# Side-chain swaps in a minibinder against a DUF3024 protein

The site on this DUF3024 domain-containing protein from Betaproteobacteria poses a mixed chemical problem. A loop presents nonpolar side chains and exposed backbone, while the helices beside it carry arginines interspersed with glutamates. A binder has to cover the greasy parts and accommodate both signs of charge within a short distance.

Target sequence: MAVARLPSLLKPANPLVSERELTRRRIARALGERKRYRYVKPAVTTTEEGWLITSPCCSRNVDPDGGVIDIARLSRHEGEWSLLARDASRSGWLIHATATRLEALLKILCEDEERVFWP

Starting binder, 84 residues: SEEERARRIKESLAKRWKAIIEEAKRAGKITPAEYAEYLALLRKLREKAKNLEALVEVIVEIAERLDDDMNRKFVKALREAEAQ

The two are predicted to dock like this:
Amino acid sequence: MAVARLPSLLKPANPLVSERELTRRRIARALGERKRYRYVKPAVTTTEEGWLITSPCCSRNVDPDGGVIDIARLSRHEGEWSLLARDASRSGWLIHATATRLEALLKILCEDEERVFWP
Amino acid sequence: SEEERARRIKESLAKRWKAIIEEAKRAGKITPAEYAEYLALLRKLREKAKNLEALVEVIVEIAERLDDDMNRKFVKALREAEAQ
Repeated sequence: MAVARLPSLLKPANPLVSERELTRRRIARALGERKRYRYVKPAVTTTEEGWLITSPCCSRNVDPDGGVIDIARLSRHEGEWSLLARDASRSGWLIHATATRLEALLKILCEDEERVFWP
Repeated sequence: SEEERARRIKESLAKRWKAIIEEAKRAGKITPAEYAEYLALLRKLREKAKNLEALVEVIVEIAERLDDDMNRKFVKALREAEAQ
């Protein structure tokens, strides 16, 4: 009788797949369809703040400890998406663009006209 | 059982997803090529999602192919199907 399968009105108790994982897969698919920067093999991981895009780096001069560099971050807050680029001067992140639609930011990231994301 | 849960979710999701596809077509929000692709994914959901694991894999495949607006509607439909 008391099957707790009906969570609070906010969320299901046992979702088949999280929205964060679904979004991770959308990002990964978009990167896989990019026409530029095909020499990079990016990975997308979920973080507490959103999603992180990284690449293996073959040059130990860039990362002597691990050969993994940060390409971009994506986050979502109150229906607004943010695409963040590395701030090379501070080893941090700067908001590069925001949009109400994720695909708009994924286009910016994949084309990278300003050459701020891809190595 | 887990198998019965998967079957119920699949049936509800398939119905909800079909309605979303048809409304998007009627509203001119998807191209004929997208419409055909989404119907093929609906067919895959009905025919290939025979257990919970297979259902999750098809759900992920559908979600991967959707733009933000359709994805939001699909995820809402999924959560509604899970709540039944």

Nothing here has been assayed; all structures and effects on binding are a model's predictions.

In the starting complex, binder Ile9, Leu52, Leu55 and Val56 surround target Leu16, while binder Arg5, Arg79 and Glu82 hydrogen-bond to the backbone of the same loop. The end of binder helix 3 and the start of helix 4 face target Arg25, Arg26, Arg29 and Glu103. Every swap is in the binder, and each mutant is built on and compared with the reference, the best design up to that point.

## p.Val60Tyr, p.Leu66Gln, p.Asp68His and p.Glu82Leu

Combining p.Val60Tyr, p.Leu66Gln, p.Asp68His and p.Glu82Leu gives much lower predicted affinity. In the reference, binder Val60 rests against target Arg25, Leu66 grazes target Arg26, Asp68 forms a salt bridge with that arginine, and Glu82 bonds to the backbone of target Leu16. The mutant cannot be placed reliably, and no single swap can be blamed from this result.

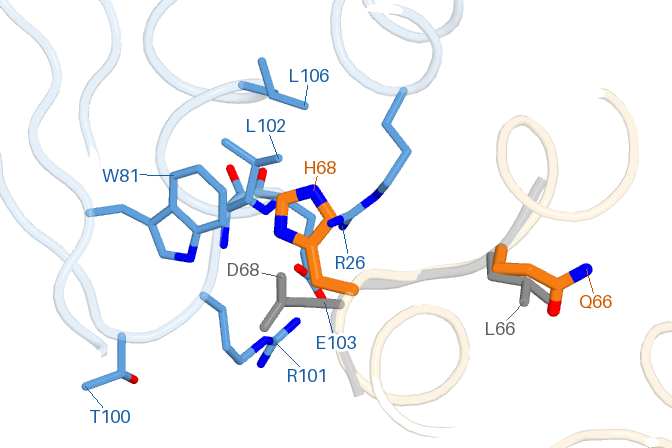
The p.Asp68His and p.Leu66Gln swaps are laid onto the reference pose near target Arg26 and Glu103, with old side chains gray, new ones orange and target residues blue. The close-ups each come from a single predicted structure, whose polar contacts are dashed; the text goes by what most predictions agree on, which may be fewer bonds.

## p.Leu52Ala

With p.Leu52Ala, predicted affinity is essentially unchanged. The leucine in binder helix 3 touches target Leu16, whereas the shorter alanine makes no lasting contact. Binder Glu82 also stops packing against Leu16. The remaining nonpolar side chains probably cover it well enough, and the reference keeps Leu52.

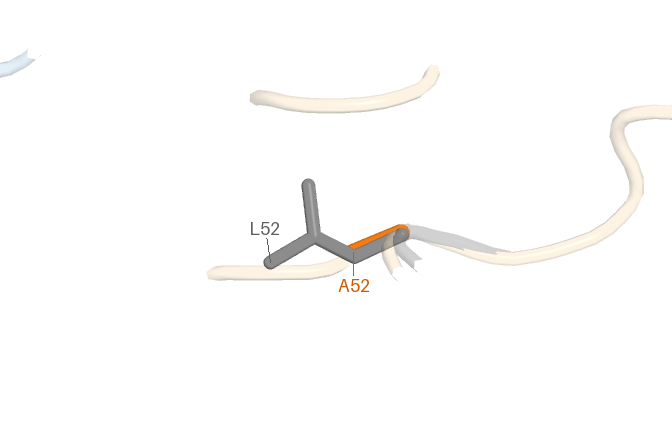
The p.Leu52Ala site is shown with the old binder laid onto the new pose and no target residue near enough to draw.

## p.Ser1Asn

The p.Ser1Asn swap leaves predicted affinity about where it was and is not kept. Neither residue engages the target from the binder's N terminus. Packing between binder Glu82 and target Leu16 again disappears, which suggests that this particular contact matters little.

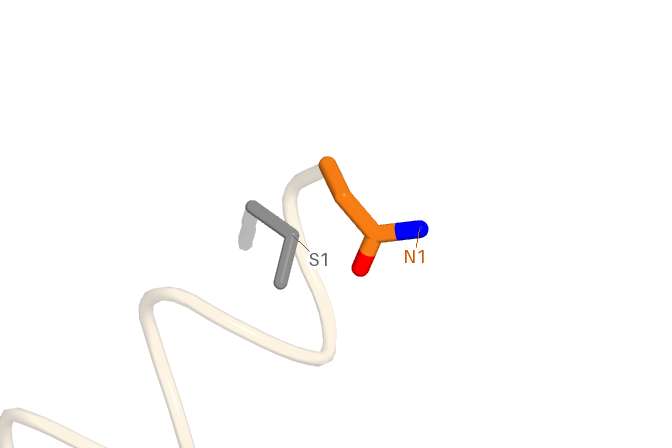
The p.Ser1Asn swap appears with no target residue in drawing range.

## p.Glu82Leu

On its own, p.Glu82Leu lowers predicted affinity sharply. Glu82, in binder helix 4, lies against target Pro15 and Leu16 and hydrogen-bonds to the Leu16 backbone. Leucine could supply nonpolar contact, but its side chain cannot accept a hydrogen bond, a likely reason that no dependable binding mode emerges. This swap alone could account for the first mutant's decline.

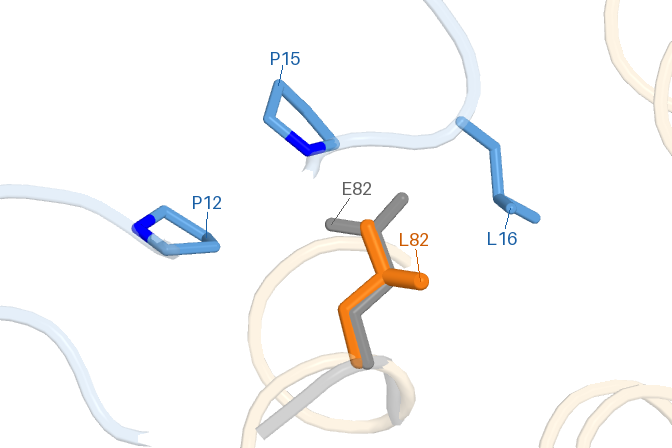
The p.Glu82Leu swap is laid onto the reference pose beside target Pro12, Pro15 and Leu16.

## p.Leu52Gln, p.Ile59Leu, p.Glu64Lys and p.Glu82Lys

For p.Leu52Gln, p.Ile59Leu, p.Glu64Lys and p.Glu82Lys together, predicted affinity is far lower, and the complex is poorly defined. Binder Glu64 normally pairs with target Arg25, so a lysine there would face its own charge. Binder Lys82 cannot accept a backbone hydrogen bond, and the other swaps alter side chains near target Leu16. The charge reversals are plausible causes, though neither is isolated.

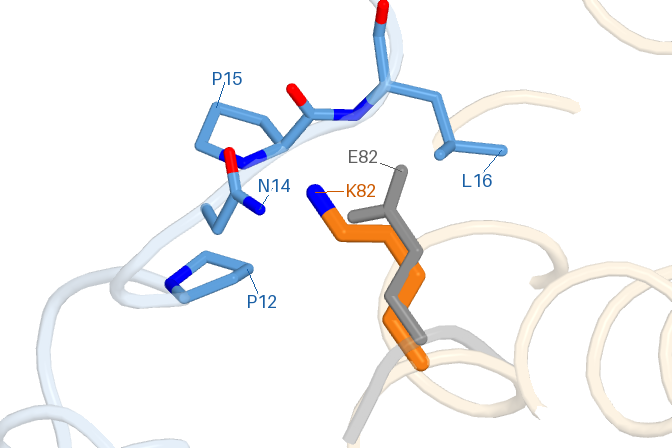
The p.Glu82Lys swap is overlaid on the reference pose near target Asn14, Pro15 and Leu16.

## p.Ile9Phe, p.Glu64Ile, p.Arg79Ile and p.Ala83Ser

The mutant carrying p.Ile9Phe, p.Glu64Ile, p.Arg79Ile and p.Ala83Ser has much lower predicted affinity. The new isoleucines cannot reproduce the salt bridge from binder Glu64 to target Arg25 or the bond from binder Arg79 to the backbone of target Val17. Phenylalanine may also crowd target Leu16, while binder Ala83 has no stable contact to lose. Without a trustworthy pose, these explanations remain inferences.

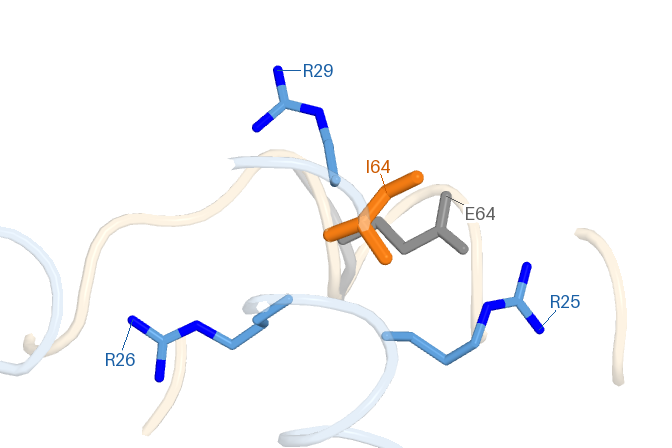
The p.Glu64Ile swap is set onto the reference pose beside target Arg25, Arg26 and Arg29.

## p.Asp68Leu

After p.Asp68Leu, predicted affinity is far lower and the binder's placement is uncertain. Asp68, at the start of binder helix 4, forms a salt bridge with target Arg26 and bonds through its backbone to target Glu103. Leucine gives up the charge pairing and apparently offers too little in exchange.

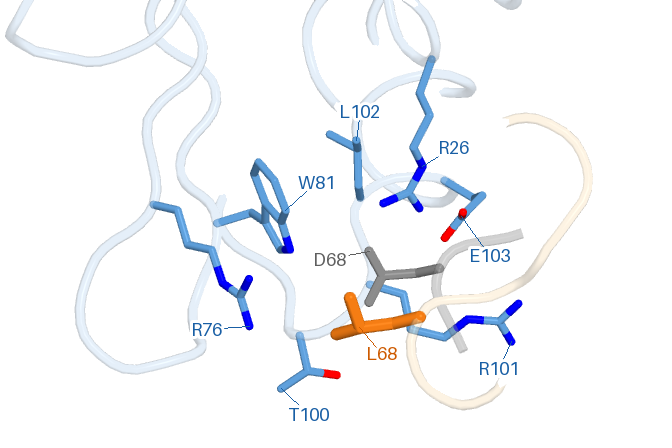
The p.Asp68Leu swap is shown among target Arg26, Arg101, Leu102 and Glu103.

## p.Ile59Glu

Introducing p.Ile59Glu makes predicted affinity much lower. Ile59, in binder helix 3, only brushes target Leu16, Val17 and Leu22, yet the mutant has no convincing docked arrangement. A carboxylate is probably costly to bury in these nonpolar surroundings, and it may also disturb the binder's fold.

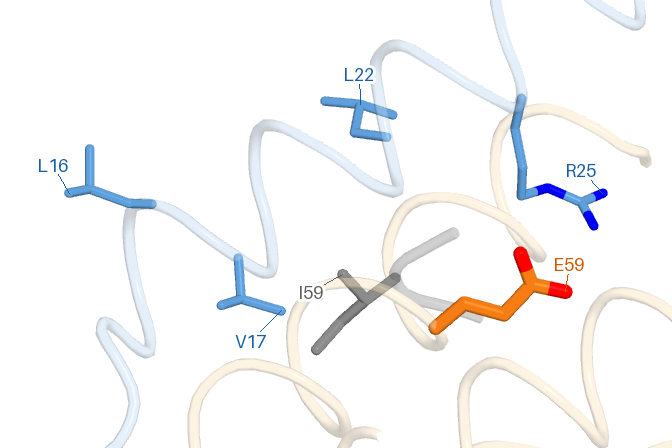
The p.Ile59Glu swap is shown with target Leu16, Val17, Leu22 and Arg25.

## p.Asp67Ser

With p.Asp67Ser, predicted affinity is higher. Asp67, in the loop between binder helices 3 and 4, holds a negative charge close to target Glu103. Serine lightly touches target Arg26 and Glu103, and probably relieves the repulsion while staying small and polar. Binder Asp68 also gains a hydrogen bond to the Glu103 backbone, although binder Glu82 loses its packing with target Leu16. This mutant becomes the reference.

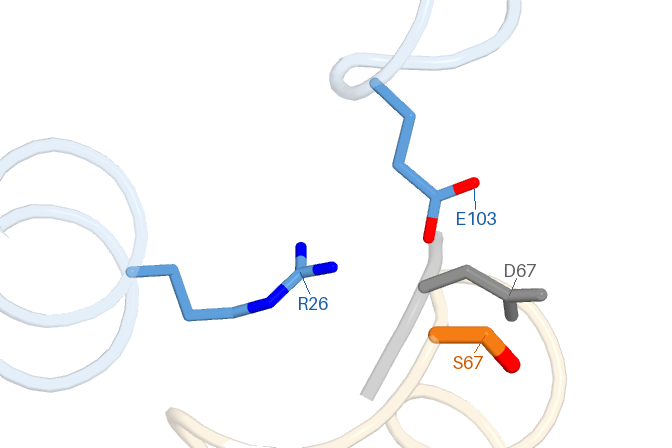
The p.Asp67Ser swap is shown beside target Arg26 and Glu103.

## p.Ser67Ile, p.Asp69Val, p.Glu80Arg and p.Glu82Leu

Together, p.Ser67Ile, p.Asp69Val, p.Glu80Arg and p.Glu82Leu lower predicted affinity greatly, leaving no reliable model of the complex. Binder Ser67 and Asp69 make only glancing target contacts, and Glu80 has none that persists. Losing the bond from binder Glu82 to the target Leu16 backbone may be explanation enough, given the effect of p.Glu82Leu alone.

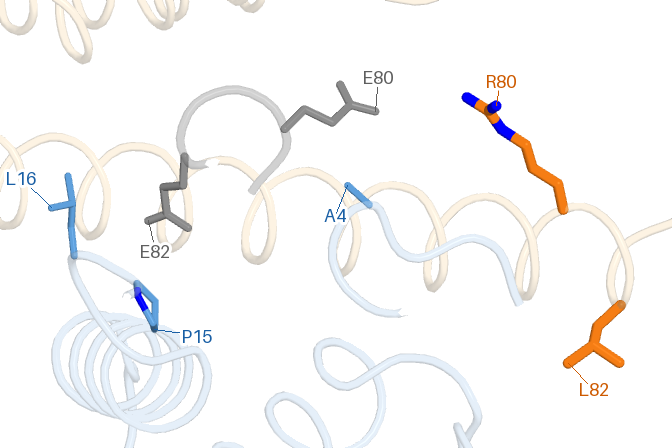
The p.Glu82Leu and p.Glu80Arg swaps are laid onto the reference pose with target Ala4, Pro15 and Leu16.

## p.Leu78Val

The p.Leu78Val mutant has far lower predicted affinity and no well-defined pose. Leu78, in binder helix 4, merely skims target Val17, so the contacts do not explain a loss this large. Valine is shorter and less favorable in helices, and it might unsettle the segment carrying binder Arg79 and Glu82.

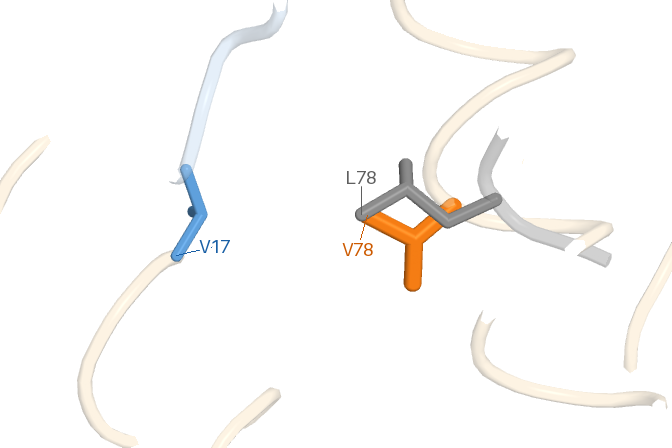
The p.Leu78Val swap is shown next to target Val17.

## p.Asp68Trp

The p.Asp68Trp swap gives higher predicted affinity. The salt bridge to target Arg26 and the hydrogen bonds to target Leu102 and Glu103 go, as does the like-charge approach to Glu103. Tryptophan instead lies against all of these and target Leu106. Its broad ring may repay the lost polar contacts in a way that leucine cannot.

Nearby, the backbones of binder Glu64 and Arg65 gain bonds to target Arg29, and the Arg65 side chain no longer crowds that arginine. Binder Arg72, however, comes near the like charge of target Arg101. The reference now carries Ser67 and Trp68.

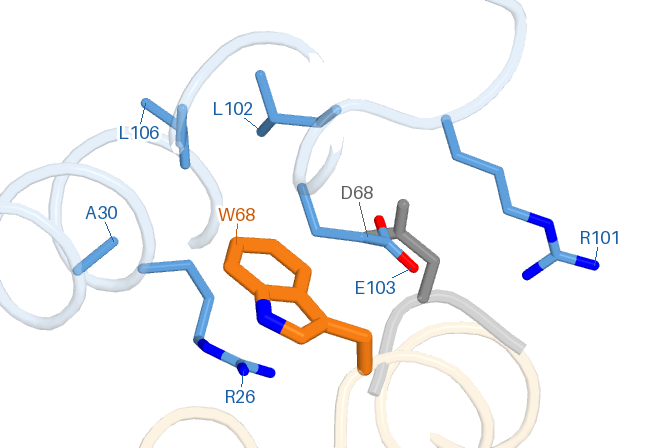
The p.Asp68Trp swap is shown with target Arg26, Leu102, Glu103 and Leu106.

## p.Ile9Lys, p.Glu64Arg, p.Arg65Leu and p.Leu66Phe

When p.Ile9Lys, p.Glu64Arg, p.Arg65Leu and p.Leu66Phe are combined, predicted affinity is much lower. Lysine would put a charge beside target Leu16, and arginine would turn the salt bridge with target Arg25 into a repulsion. Binder Arg65 and Leu66 bond through their backbones to target Arg29 and Arg26, respectively, so their swaps are harder to interpret. The mutant's position is unresolved, as is each swap's share of the loss.

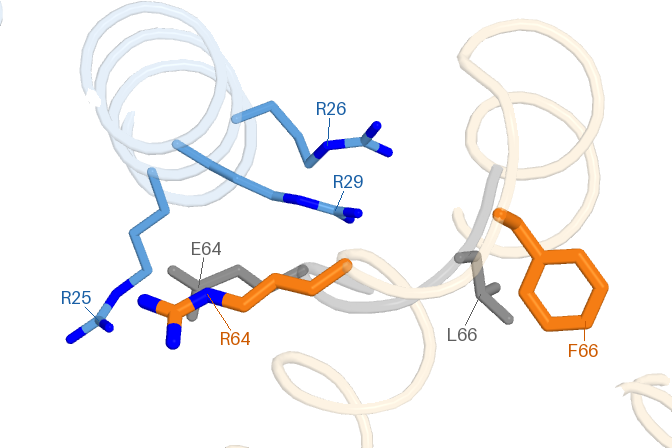
The p.Glu64Arg and p.Leu66Phe swaps are overlaid on the reference pose near target Arg25, Arg26 and Arg29.

## p.Glu3Leu, p.Arg65His, p.Trp68Asp and p.Asn71Phe

With p.Glu3Leu, p.Arg65His, p.Trp68Asp and p.Asn71Phe, predicted affinity is higher. In binder helix 4, Asn71 touches only target Arg26, whereas Phe71 also covers target Glu19 and Leu22. Binder His65, likely mostly neutral, rests against target Arg29 and hydrogen-bonds to it, replacing a backbone bond. Binder Asp68 recovers its salt bridge to target Arg26 and bonds to target Trp81 and the Leu102 backbone, though it is again close to target Glu103. Binder position 3 stays off the interface.

Binder Val60 and Ala63 also gain contact with target Leu22, and binder Leu52 with target Leu16. Fuller nonpolar coverage may explain the gain, but no swap can take sole credit. All four pass into the new reference.

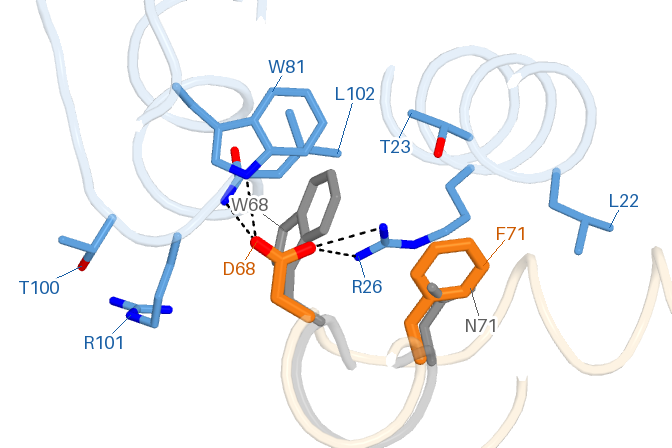
The p.Trp68Asp and p.Asn71Phe swaps are shown near target Leu22, Arg26, Trp81 and Leu102, with the old binder laid onto the new pose.

## p.Lys15Arg

The p.Lys15Arg swap makes no appreciable difference to predicted affinity. It preserves the charge at a position in binder helix 1 where neither side chain holds a target contact. The reference stays as it is.

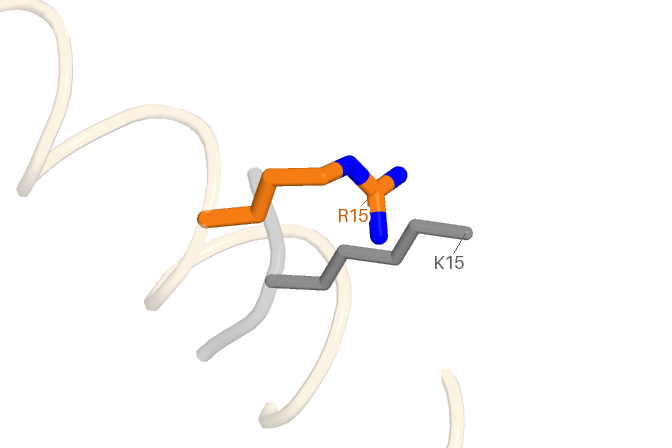
The p.Lys15Arg swap appears without any target residue close enough to draw.

## p.Lys10Arg, p.Lys15Arg, p.Trp17Phe and p.Lys73Ala

The combination of p.Lys10Arg, p.Lys15Arg, p.Trp17Phe and p.Lys73Ala yields higher predicted affinity and becomes the reference. None of these positions in binder helices 1 and 4 has a persistent target contact before or after, so direct contacts do not explain the result.

Elsewhere, the backbone of binder Ala63 gains a bond to target Arg26, binder Glu64 trades packing against target Arg29 for a backbone bond, and binder Asp68 settles against target Glu103. A small adjustment of the helical bundle could be responsible.

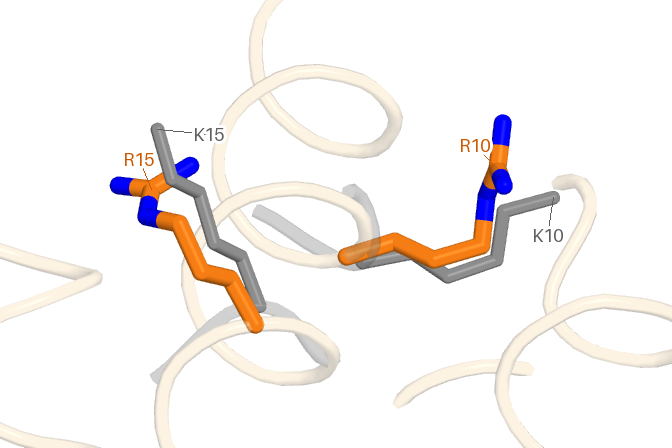
The p.Lys10Arg and p.Lys15Arg swaps are shown with no target residue in drawing range.

## p.Glu64Ala, p.Ser67Asp, p.Asp68Glu and p.Glu82Met

For p.Glu64Ala, p.Ser67Asp, p.Asp68Glu and p.Glu82Met, predicted affinity is far lower. Binder Ala64 loses the salt bridge to target Arg25, and Asp67 restores a negative charge beside target Glu103. Binder Met82 touches target Pro15 and Leu16 without the backbone hydrogen bond, and binder Arg79 releases the backbone of target Val17.

Binder Glu68 pairs with both target Arg26 and Arg76, and binder Arg72 gains a bridge to target Glu19 while approaching target Arg26. The added salt bridges apparently cannot offset the other changes, whose effects are not separated here.

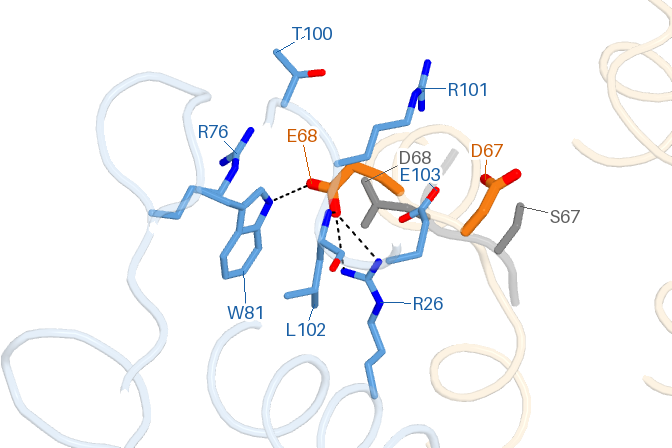
The p.Asp68Glu and p.Ser67Asp swaps are shown with target Arg26, Arg76, Trp81 and Glu103.

## The resulting binder

The best design is the mutant made with p.Lys10Arg, p.Lys15Arg, p.Trp17Phe and p.Lys73Ala. It also inherits p.Glu3Leu, p.Arg65His, p.Asp67Ser and p.Asn71Phe, with position 68 back at aspartate. Its predicted affinity is much higher than the starting binder's, and its interface is modelled with confidence.

Final sequence: SELERARRIRESLARRFKAIIEEAKRAGKITPAEYAEYLALLRKLREKAKNLEALVEVIVEIAEHLSDDMFRAFVKALREAEAQ

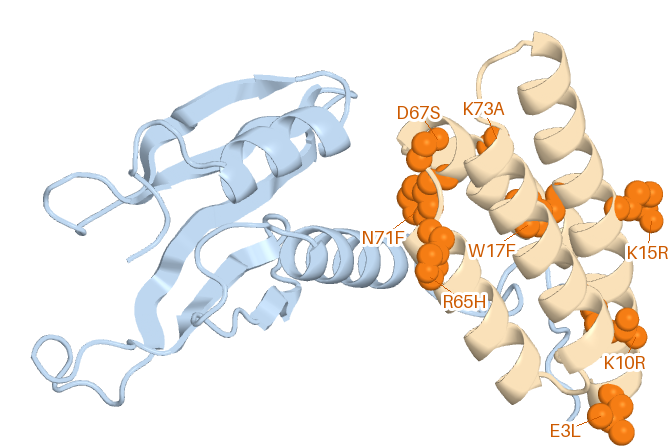
The whole final complex is shown with the target pale blue, the binder pale orange and the side chains that differ from the start as orange spheres.

## What this target wants from a binder

At the target loop, the predictions favor a nonpolar cradle for Leu16, formed by binder Ile9, Leu52, Leu55 and Val56, with Leu52 tolerating alanine. They also favor hydrogen-bonding partners for the loop's backbone: binder Glu82 has the clearest support, while Arg79 is changed only alongside other swaps. Binder Ile59 and Leu78 are best retained despite their faint contacts.

Along the target's arginine-rich helix, the favored design pairs binder Glu64 with target Arg25, sets binder His65 against target Arg29, and covers target Leu22 with binder Val60, Ala63 and Phe71, although the evidence for these comes from modelled contacts and combined swaps. Near target Arg26 and Glu103, the predictions prefer a small, neutral serine at binder position 67, and either a salt-bridging aspartate or a broad tryptophan at 68.

The predictions argue against an acid at binder position 59 or 67, leucine at 68 or 82, and valine at 78. Less directly, they also discourage removing or reversing the charge of binder Glu64.